The starting design is an antibody Fv that sits across an acidic, largely helical face of a DUF3240 domain-containing protein from Gammaproteobacteria. All structures and binding outcomes here are computed, and none is measured.

Target: MNSDQQLLVLSVPPALEDSLVDWLLENENCAGFTSSLAYGHSHNTQNYNLTEQVTGRQKRIQFQLFGNSQANRAIINGLENEYKNSGLHYWLMPVIEEGRL

Starting design: VH: DVQLQESGPSLVKPSQTLSLTCSVTGDSIIRKSWSWIRKFPGNRLEYMGFVRLGGYTYYNPSLKSRISITRDTSKNQYYLDLNSVTTEDTATYYCANGVVGYWGQGTLVTVSA VL: DIVLTQSPATLSVTPGNSVSLSCRASQSVYPVLHWYQQKSHESPRLLIKYATNRVSGIPSRFSGSGSGTDFTLSINSVETEDFGMYFCQQTVSRPSTFGGGTKLEIK

Predicted complex (target, then binder):
Amino acid sequence: MNSDQQLLVLSVPPALEDSLVDWLLENENCAGFTSSLAYGHSHNTQNYNLTEQVTGRQKRIQFQLFGNSQANRAIINGLENEYKNSGLHYWLMPVIEEGRL
Amino acid sequence: DVQLQESGPSLVKPSQTLSLTCSVTGDSIIRKSWSWIRKFPGNRLEYMGFVRLGGYTYYNPSLKSRISITRDTSKNQYYLDLNSVTTEDTATYYCANGVVGYWGQGTLVTVSA
Amino acid sequence: DIVLTQSPATLSVTPGNSVSLSCRASQSVYPVLHWYQQKSHESPRLLIKYATNRVSGIPSRFSGSGSGTDFTLSINSVETEDFGMYFCQQTVSRPSTFGGGTKLEIK
Repeated sequence: MNSDQQLLVLSVPPALEDSLVDWLLENENCAGFTSSLAYGHSHNTQNYNLTEQVTGRQKRIQFQLFGNSQANRAIINGLENEYKNSGLHYWLMPVIEEGRL
Repeated sequence: DVQLQESGPSLVKPSQTLSLTCSVTGDSIIRKSWSWIRKFPGNRLEYMGFVRLGGYTYYNPSLKSRISITRDTSKNQYYLDLNSVTTEDTATYYCANGVVGYWGQGTLVTVSA
Repeated sequence: DIVLTQSPATLSVTPGNSVSLSCRASQSVYPVLHWYQQKSHESPRLLIKYATNRVSGIPSRFSGSGSGTDFTLSINSVETEDFGMYFCQQTVSRPSTFGGGTKLEIK
């Protein structure tokens, strides 16, 4: 049958990377994650700092978390409670198939 | 109902290594972060570092060449070693569950000749 | 390192009155700021996480507010068991740092 697995993606300001790593590692609903540097590109640059305005891109740290819908919802609820107005942006993606070799 | 208990010597001579043990009950130290924090005379607090999953460690740069935090998951204990101590290392040492969380009772360590 | 400045250093209050304790950060710590209470000869007790989230078991007279660089711990109708030291901690940037504390004492 189809997997209940989802990919939760978090995009955060780089200043929050260490805090969010600690938060996720202490969250019982998070089995693990990967993180990477990403660059955001947008027509609206009003929130960019001076360096970002010169380079035309905004640094972000992107986290990717696999989990079932219940676990990911619990993580999202915790983030909504504890990281309000932090600049965190998230989205969920269904996972068609996952495996380990 | 997680409990943390610091143990070790209360007096250490200058230039020696200060070694402390944190015994944890009510949770497994395999998961989460497990911290050491110290409080100097005069109530100044310093976060020293942690050990977490996989044995990964973080150390405050102010201590980086002198500090080691290790663990023994079979005993559910983790440890602080602070090398080459001076009288400036006199403080109450706390172990703690998480970077933000519950602290042990604390143990006063005096560094004196 | 992020410096946390707490004010006032000492706050004298008559039980039943309300107080506010300030913590100011040298740069934004977002909402990632926490409040502890430490009474004499006791370990620190976590009161508020992430600026506003009261920890389970902490009386509702304690509340936190603020974001960015300016944070406040409020105690409505101070009780005699509330006297002691209060300090803030940021965990947004490593190393985590603490404020110098505010002593709450009976007037």

Numbering runs sequentially along each chain. H: and L: mark the binder's heavy and light chains, and unprefixed residues belong to the target.

H:R52 and L:R94 form salt bridges with D22, while H:K32 and H:V99 meet E26. The light chain's CDR-L1 and CDR-L2 loops cover A15, L16, W23 and the stretch from N81 to S86. This design is the first running best.

## Mutant 1

H:G54, in CDR-H2, has no lasting target contact. H:V99, in CDR-H3, rests on D22 and makes a backbone hydrogen bond to E26. Would H:G54L + H:V99R be expected to make a poorer binder?

Prediction: No, about as good as before, so neither substitution is kept. H:L54 stays clear of the target, while H:R99 adds salt bridges to D22 and E26. The cost of stripping water from these charges may offset their attraction.

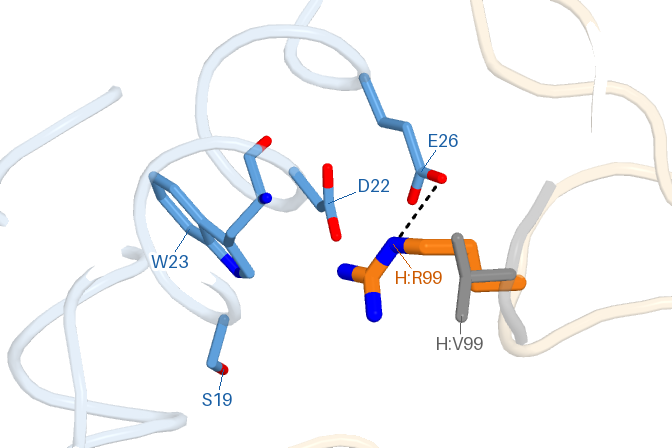
H:V99R with S19, D22, W23 and E26, showing the old side chain in gray, the new in orange and target residues in blue. These views use one predicted model apiece and draw its polar contacts as dashes; the text goes by what most predictions agree on, which may be fewer bonds.

## Mutant 2

In CDR-L2, L:Y50 lies against W23, E82 and Y83, and L:N53 hydrogen-bonds to the N81 backbone. Does L:Y50T + L:N53H loosen the modelled hold?

Prediction: No, the hold becomes firmer, and this is the new running best. Both new residues touch E82, and L:T50 hydrogen-bonds to its backbone. Closer engagement of E82 may help, though this pair cannot show which substitution matters.

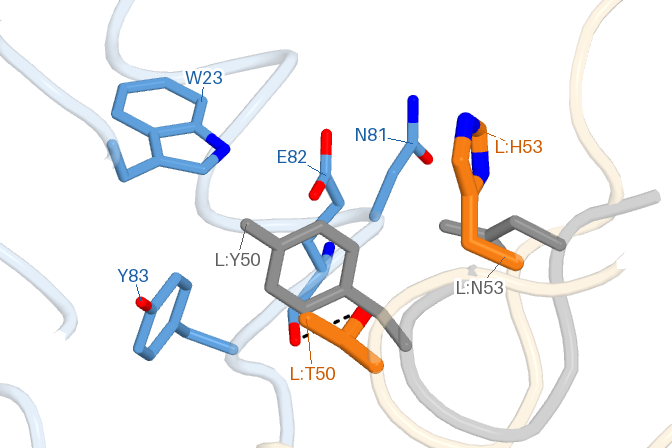
L:Y50T + L:N53H with W23, N81, E82 and Y83.

## Mutant 3

H:S33, in CDR-H1, makes a backbone hydrogen bond to E26, and L:V32, in CDR-L1, touches S19. Is H:S33V + L:V32P likely to gain or lose affinity?

Prediction: Likely to lose a great deal, so it is discarded. H:V33 adds packing on L25 and E26, and L:P32 reaches L16, but the H:R52 salt bridge to D22 disappears. Proline may strain its loop, or valine may suit the acidic surroundings poorly.

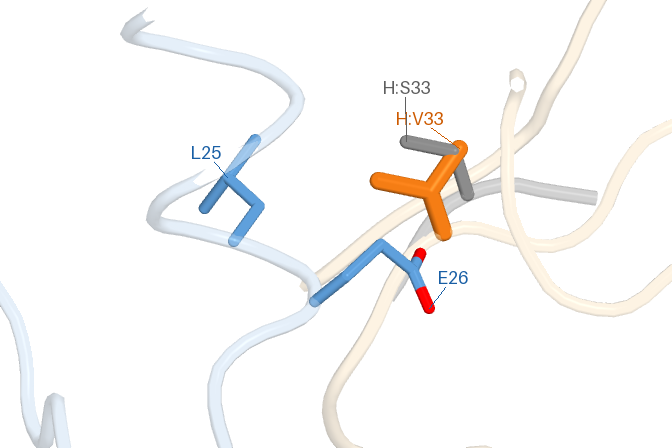
H:S33V with L25 and E26.

## Mutant 4

L:T50 touches E82 and bonds to its backbone. Is the reversion L:T50Y predicted to improve on the running best?

Prediction: No, it is roughly equal, and threonine stays. Tyrosine again covers W23, E82 and Y83, and L:H53 gains a hydrogen bond to E82. Since this mutant differs from the start only by L:N53H, that substitution probably explains the earlier gain.

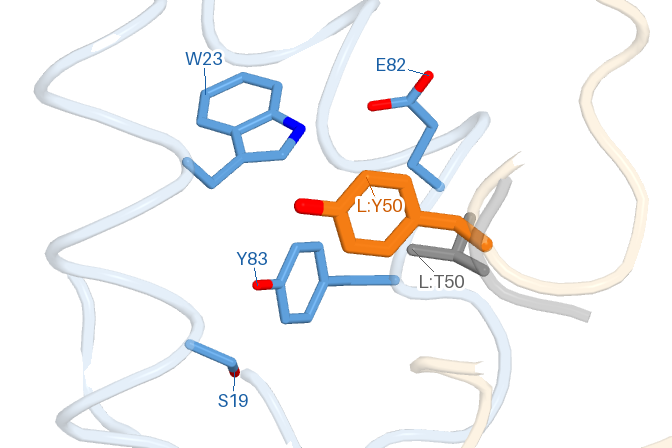
L:T50Y with S19, W23, E82 and Y83.

## Mutant 5

L:T50 still contacts E82, while L:T91, in CDR-L3, only grazes S19. Does L:T50V + L:T91D help or harm predicted binding?

Prediction: It harms binding severely and is dropped. No reliable bound arrangement emerges, so contacts cannot explain the loss. Valine removes a hydroxyl, and aspartate brings negative charge toward an acidic helix; either could contribute.

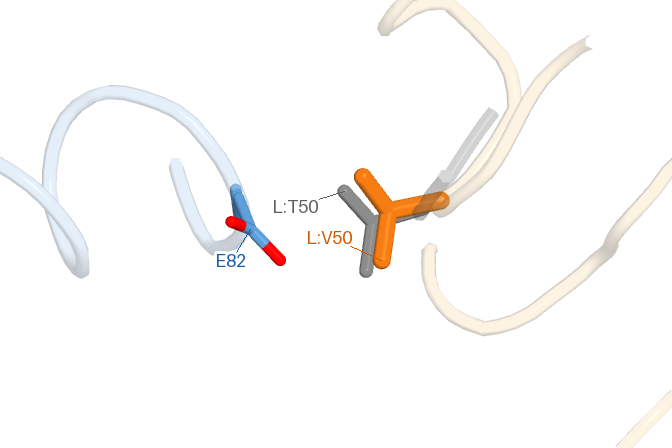
L:T50V with E82.

## Mutant 6

H:R52, in CDR-H2, pairs with D22 and leans on L25. Is H:R52P predicted to strengthen or weaken binding?

Prediction: It weakens binding greatly, leaving the complex's arrangement uncertain, and arginine stays. Proline offers neither arginine's charge nor its reach, and may also distort the backbone.

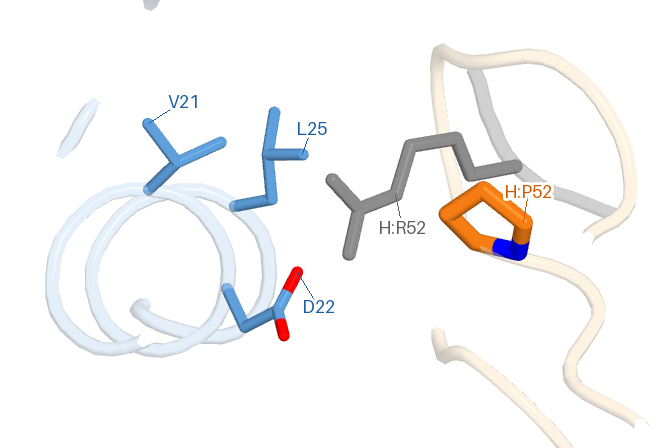
H:R52P with V21, D22 and L25.

## Mutant 7

H:S33 bonds to E26 through the backbone, and L:T50 touches only E82. Suppose H:S33H + L:T50Y were present: would the modelled binder be poorer?

Prediction: No, better, and it becomes the running best. H:H33 hydrogen-bonds to D22 and E26 and packs against both and L25, while L:Y50 regains W23 and Y83. The H:R52 salt bridge is lost. Because L:T50Y alone was neutral, the gain probably comes from histidine spanning the two carboxylates.

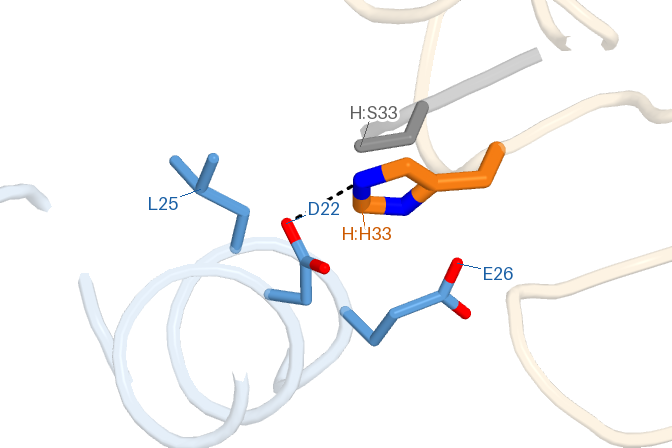
H:S33H with D22, L25 and E26.

## Mutant 8

H:R52 now rests only on L25, and H:G98, in CDR-H3, brushes E26. Does H:R52V + H:G98R reduce the predicted hold?

Prediction: Yes, the hold is reduced, and the pair is discarded. H:V52 loses touch with the target, H:R98 forms no salt bridge, and H:H33 loses its side-chain hydrogen bonds. Either substitution may unsettle the histidine.

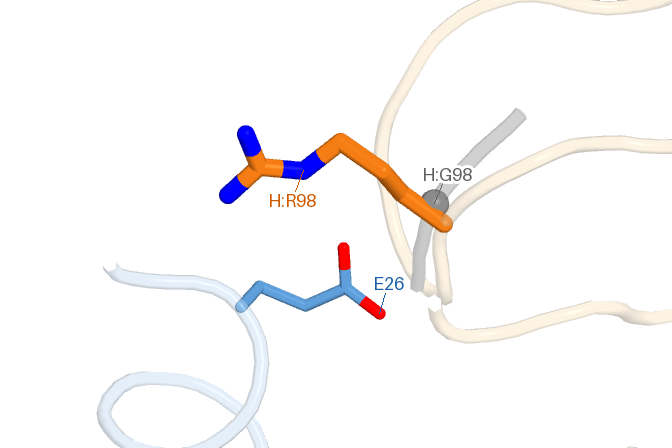
H:G98R with E26.

## Mutant 9

The framework residue L:K49 forms a salt bridge with E82, next to L:Y50 on W23, E82 and Y83. Is L:K49S + L:Y50F likely to gain or lose affinity?

Prediction: Likely to lose it, so neither is kept. L:F50 preserves the ring's contacts, but L:S49 hardly reaches E82, and L:H53 loses its hydrogen bond there. Weaker pairing with E82 is a plausible cause, although the missing hydroxyl could also matter.

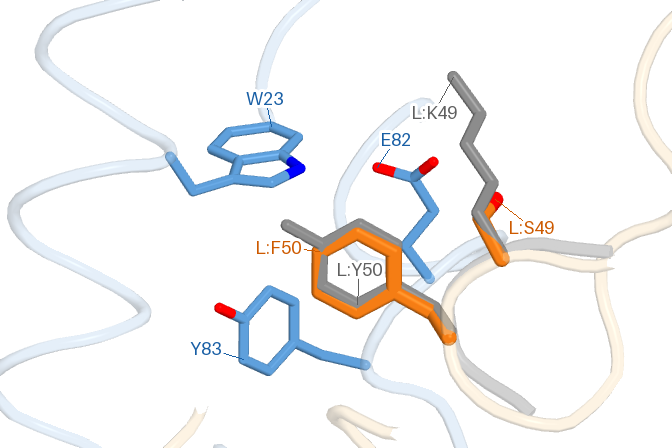
L:K49S + L:Y50F with W23, E82 and Y83.

## Mutant 10

H:G98 skims E26, and L:Y50 covers W23, E82 and Y83. Is H:G98T + L:Y50H a predicted improvement?

Prediction: No, a step backward, and it is set aside. H:T98 makes no lasting contact. L:H50 hydrogen-bonds to E82 but leaves W23, and L:H53 loses its own E82 bond. New heavy-chain bonds to D22 and E26 apparently do not compensate, and neither substitution can be blamed alone.

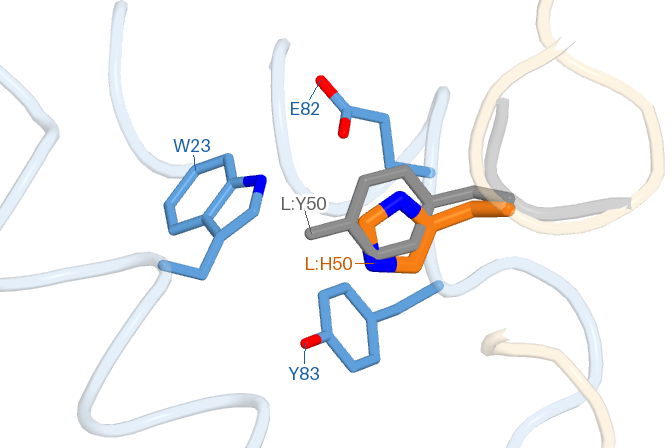
L:Y50H with W23, E82 and Y83.

## Mutant 11

L:Y50 still lies on W23, E82 and Y83. Does L:Y50N alone help or harm modelled binding?

Prediction: It harms binding badly, so tyrosine stays. Asparagine scarcely reaches E82 and Y83, and packing by L:P31, L:K49 and H:H33 also slips. Threonine was tolerated in an earlier background, so smaller size is not the whole story. Asparagine seems to replace neither the ring's packing nor threonine's hydrogen bond.

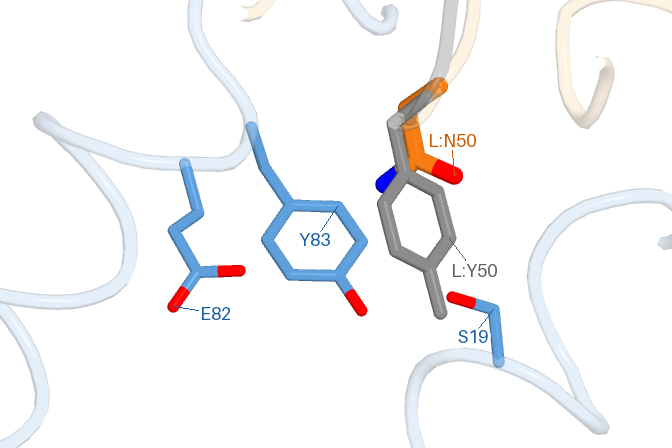
L:Y50N with S19, E82 and Y83, the old binder overlaid on the new pose.

## Mutant 12

H:G98 lightly touches E26, while L:P31, in CDR-L1, nestles against L16, Y83 and S86. Is H:G98I + L:P31I predicted to strengthen or weaken binding?

Prediction: It weakens binding and is dropped. H:I98 has no stable contact, L:I31 misses L16, and L:Y30 loses its bond to the K84 backbone. Glycine and proline may each help shape their loops.

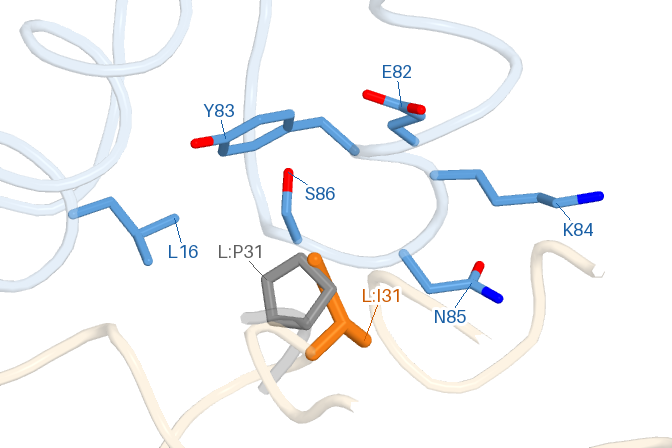
L:P31I with L16, E82, Y83, K84, N85 and S86.

## Mutant 13

L:Y30, in CDR-L1, hydrogen-bonds to the K84 backbone and rests on N85, while L:T91 grazes S19. Would L:Y30F + L:T91L make a poorer binder in the model?

Prediction: Yes, a poorer one, so it is discarded. L:F30 touches N85 and S86 but lacks the hydrogen bond, and L:L91 adds bulk without better contact. Either change could be responsible.

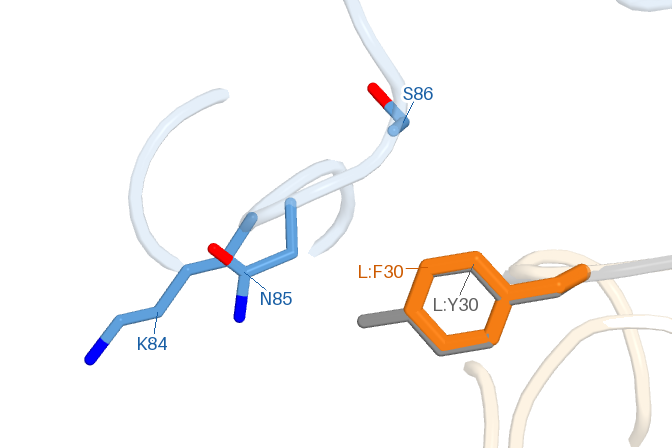
L:Y30F with K84, N85 and S86.

## Mutant 14

H:W34, beside H:H33, makes no sustained contact with the target. Does H:W34S reduce the computed hold?

Prediction: No, the hold tightens, giving a new running best. Serine also stays off the target, yet H:R31 gains contact with E28, H:R52 recovers its D22 salt bridge, and H:V99 makes a backbone hydrogen bond to E26. Removing the bulky ring may let nearby loops settle differently.

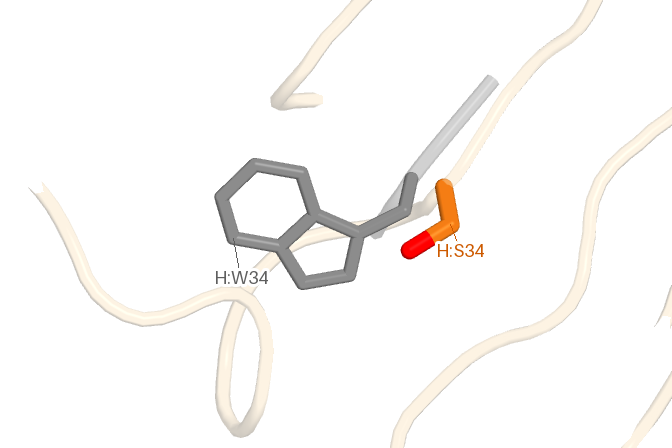
H:W34S, with no target residue near enough to be drawn.

## Mutant 15

H:K32, in CDR-H1, leans on E26, and L:Y30 engages K84 and N85. Is H:K32R + L:Y30N likely to gain or lose affinity?

Prediction: Likely neither, and the running best stands. H:R32 hydrogen-bonds to the E26 backbone and L:N30 to the N85 backbone, perhaps making up for the contacts they replace.

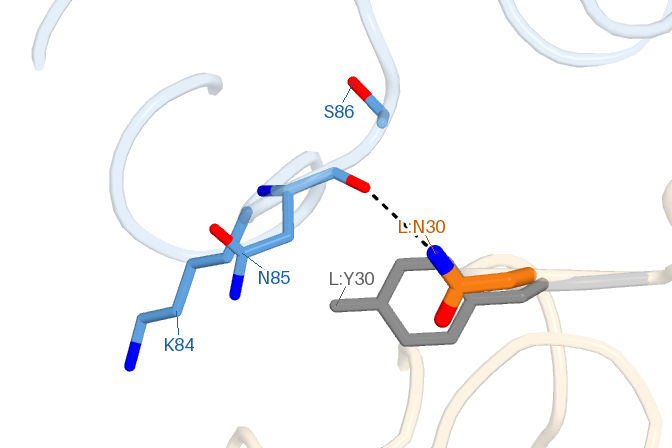
L:Y30N with K84, N85 and S86.

## What the target wants

The overall best is mutant 14, which differs from the start by H:S33H + H:W34S + L:N53H. It is predicted to bind far better, with a confidently modelled interface.

Final design: VH: DVQLQESGPSLVKPSQTLSLTCSVTGDSIIRKHSSWIRKFPGNRLEYMGFVRLGGYTYYNPSLKSRISITRDTSKNQYYLDLNSVTTEDTATYYCANGVVGYWGQGTLVTVSA VL: DIVLTQSPATLSVTPGNSVSLSCRASQSVYPVLHWYQQKSHESPRLLIKYATHRVSGIPSRFSGSGSGTDFTLSINSVETEDFGMYFCQQTVSRPSTFGGGTKLEIK

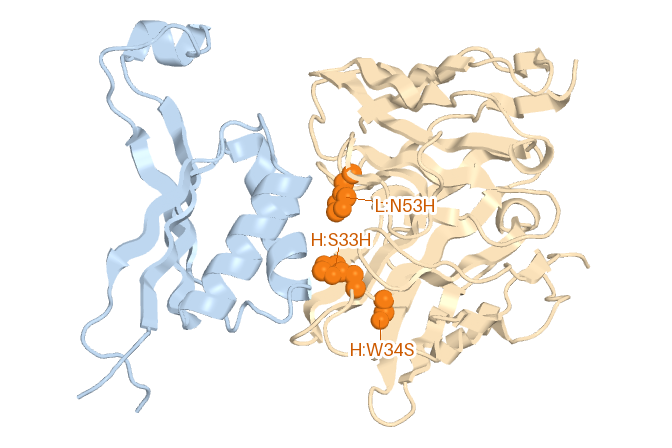
The final complex, with the target pale blue, the binder pale orange and side chains that differ from the start as orange spheres.

The predictions favor hydrogen-bond donors and well-placed positive charges around two acidic sites. At D22 and E26, they favor histidine at H:33, supported by arginines at H:52 and L:94 and a small serine at the noncontacting H:34. At E82, they favor histidine at L:53 alongside lysine at L:49. Tyrosine at L:50 covers W23 and Y83, though threonine served equally well earlier. Proline at L:31 fits against L16 and Y83, and L:30 appears to suit a side chain that can hydrogen-bond to the target backbone.

The clearest substitutions to avoid are H:R52P and L:Y50N. Replacing H:G98 or L:T91 always accompanied a predicted loss, though only in pairs, so that warning is less certain. Extra salt bridges alone do not guarantee a predicted gain.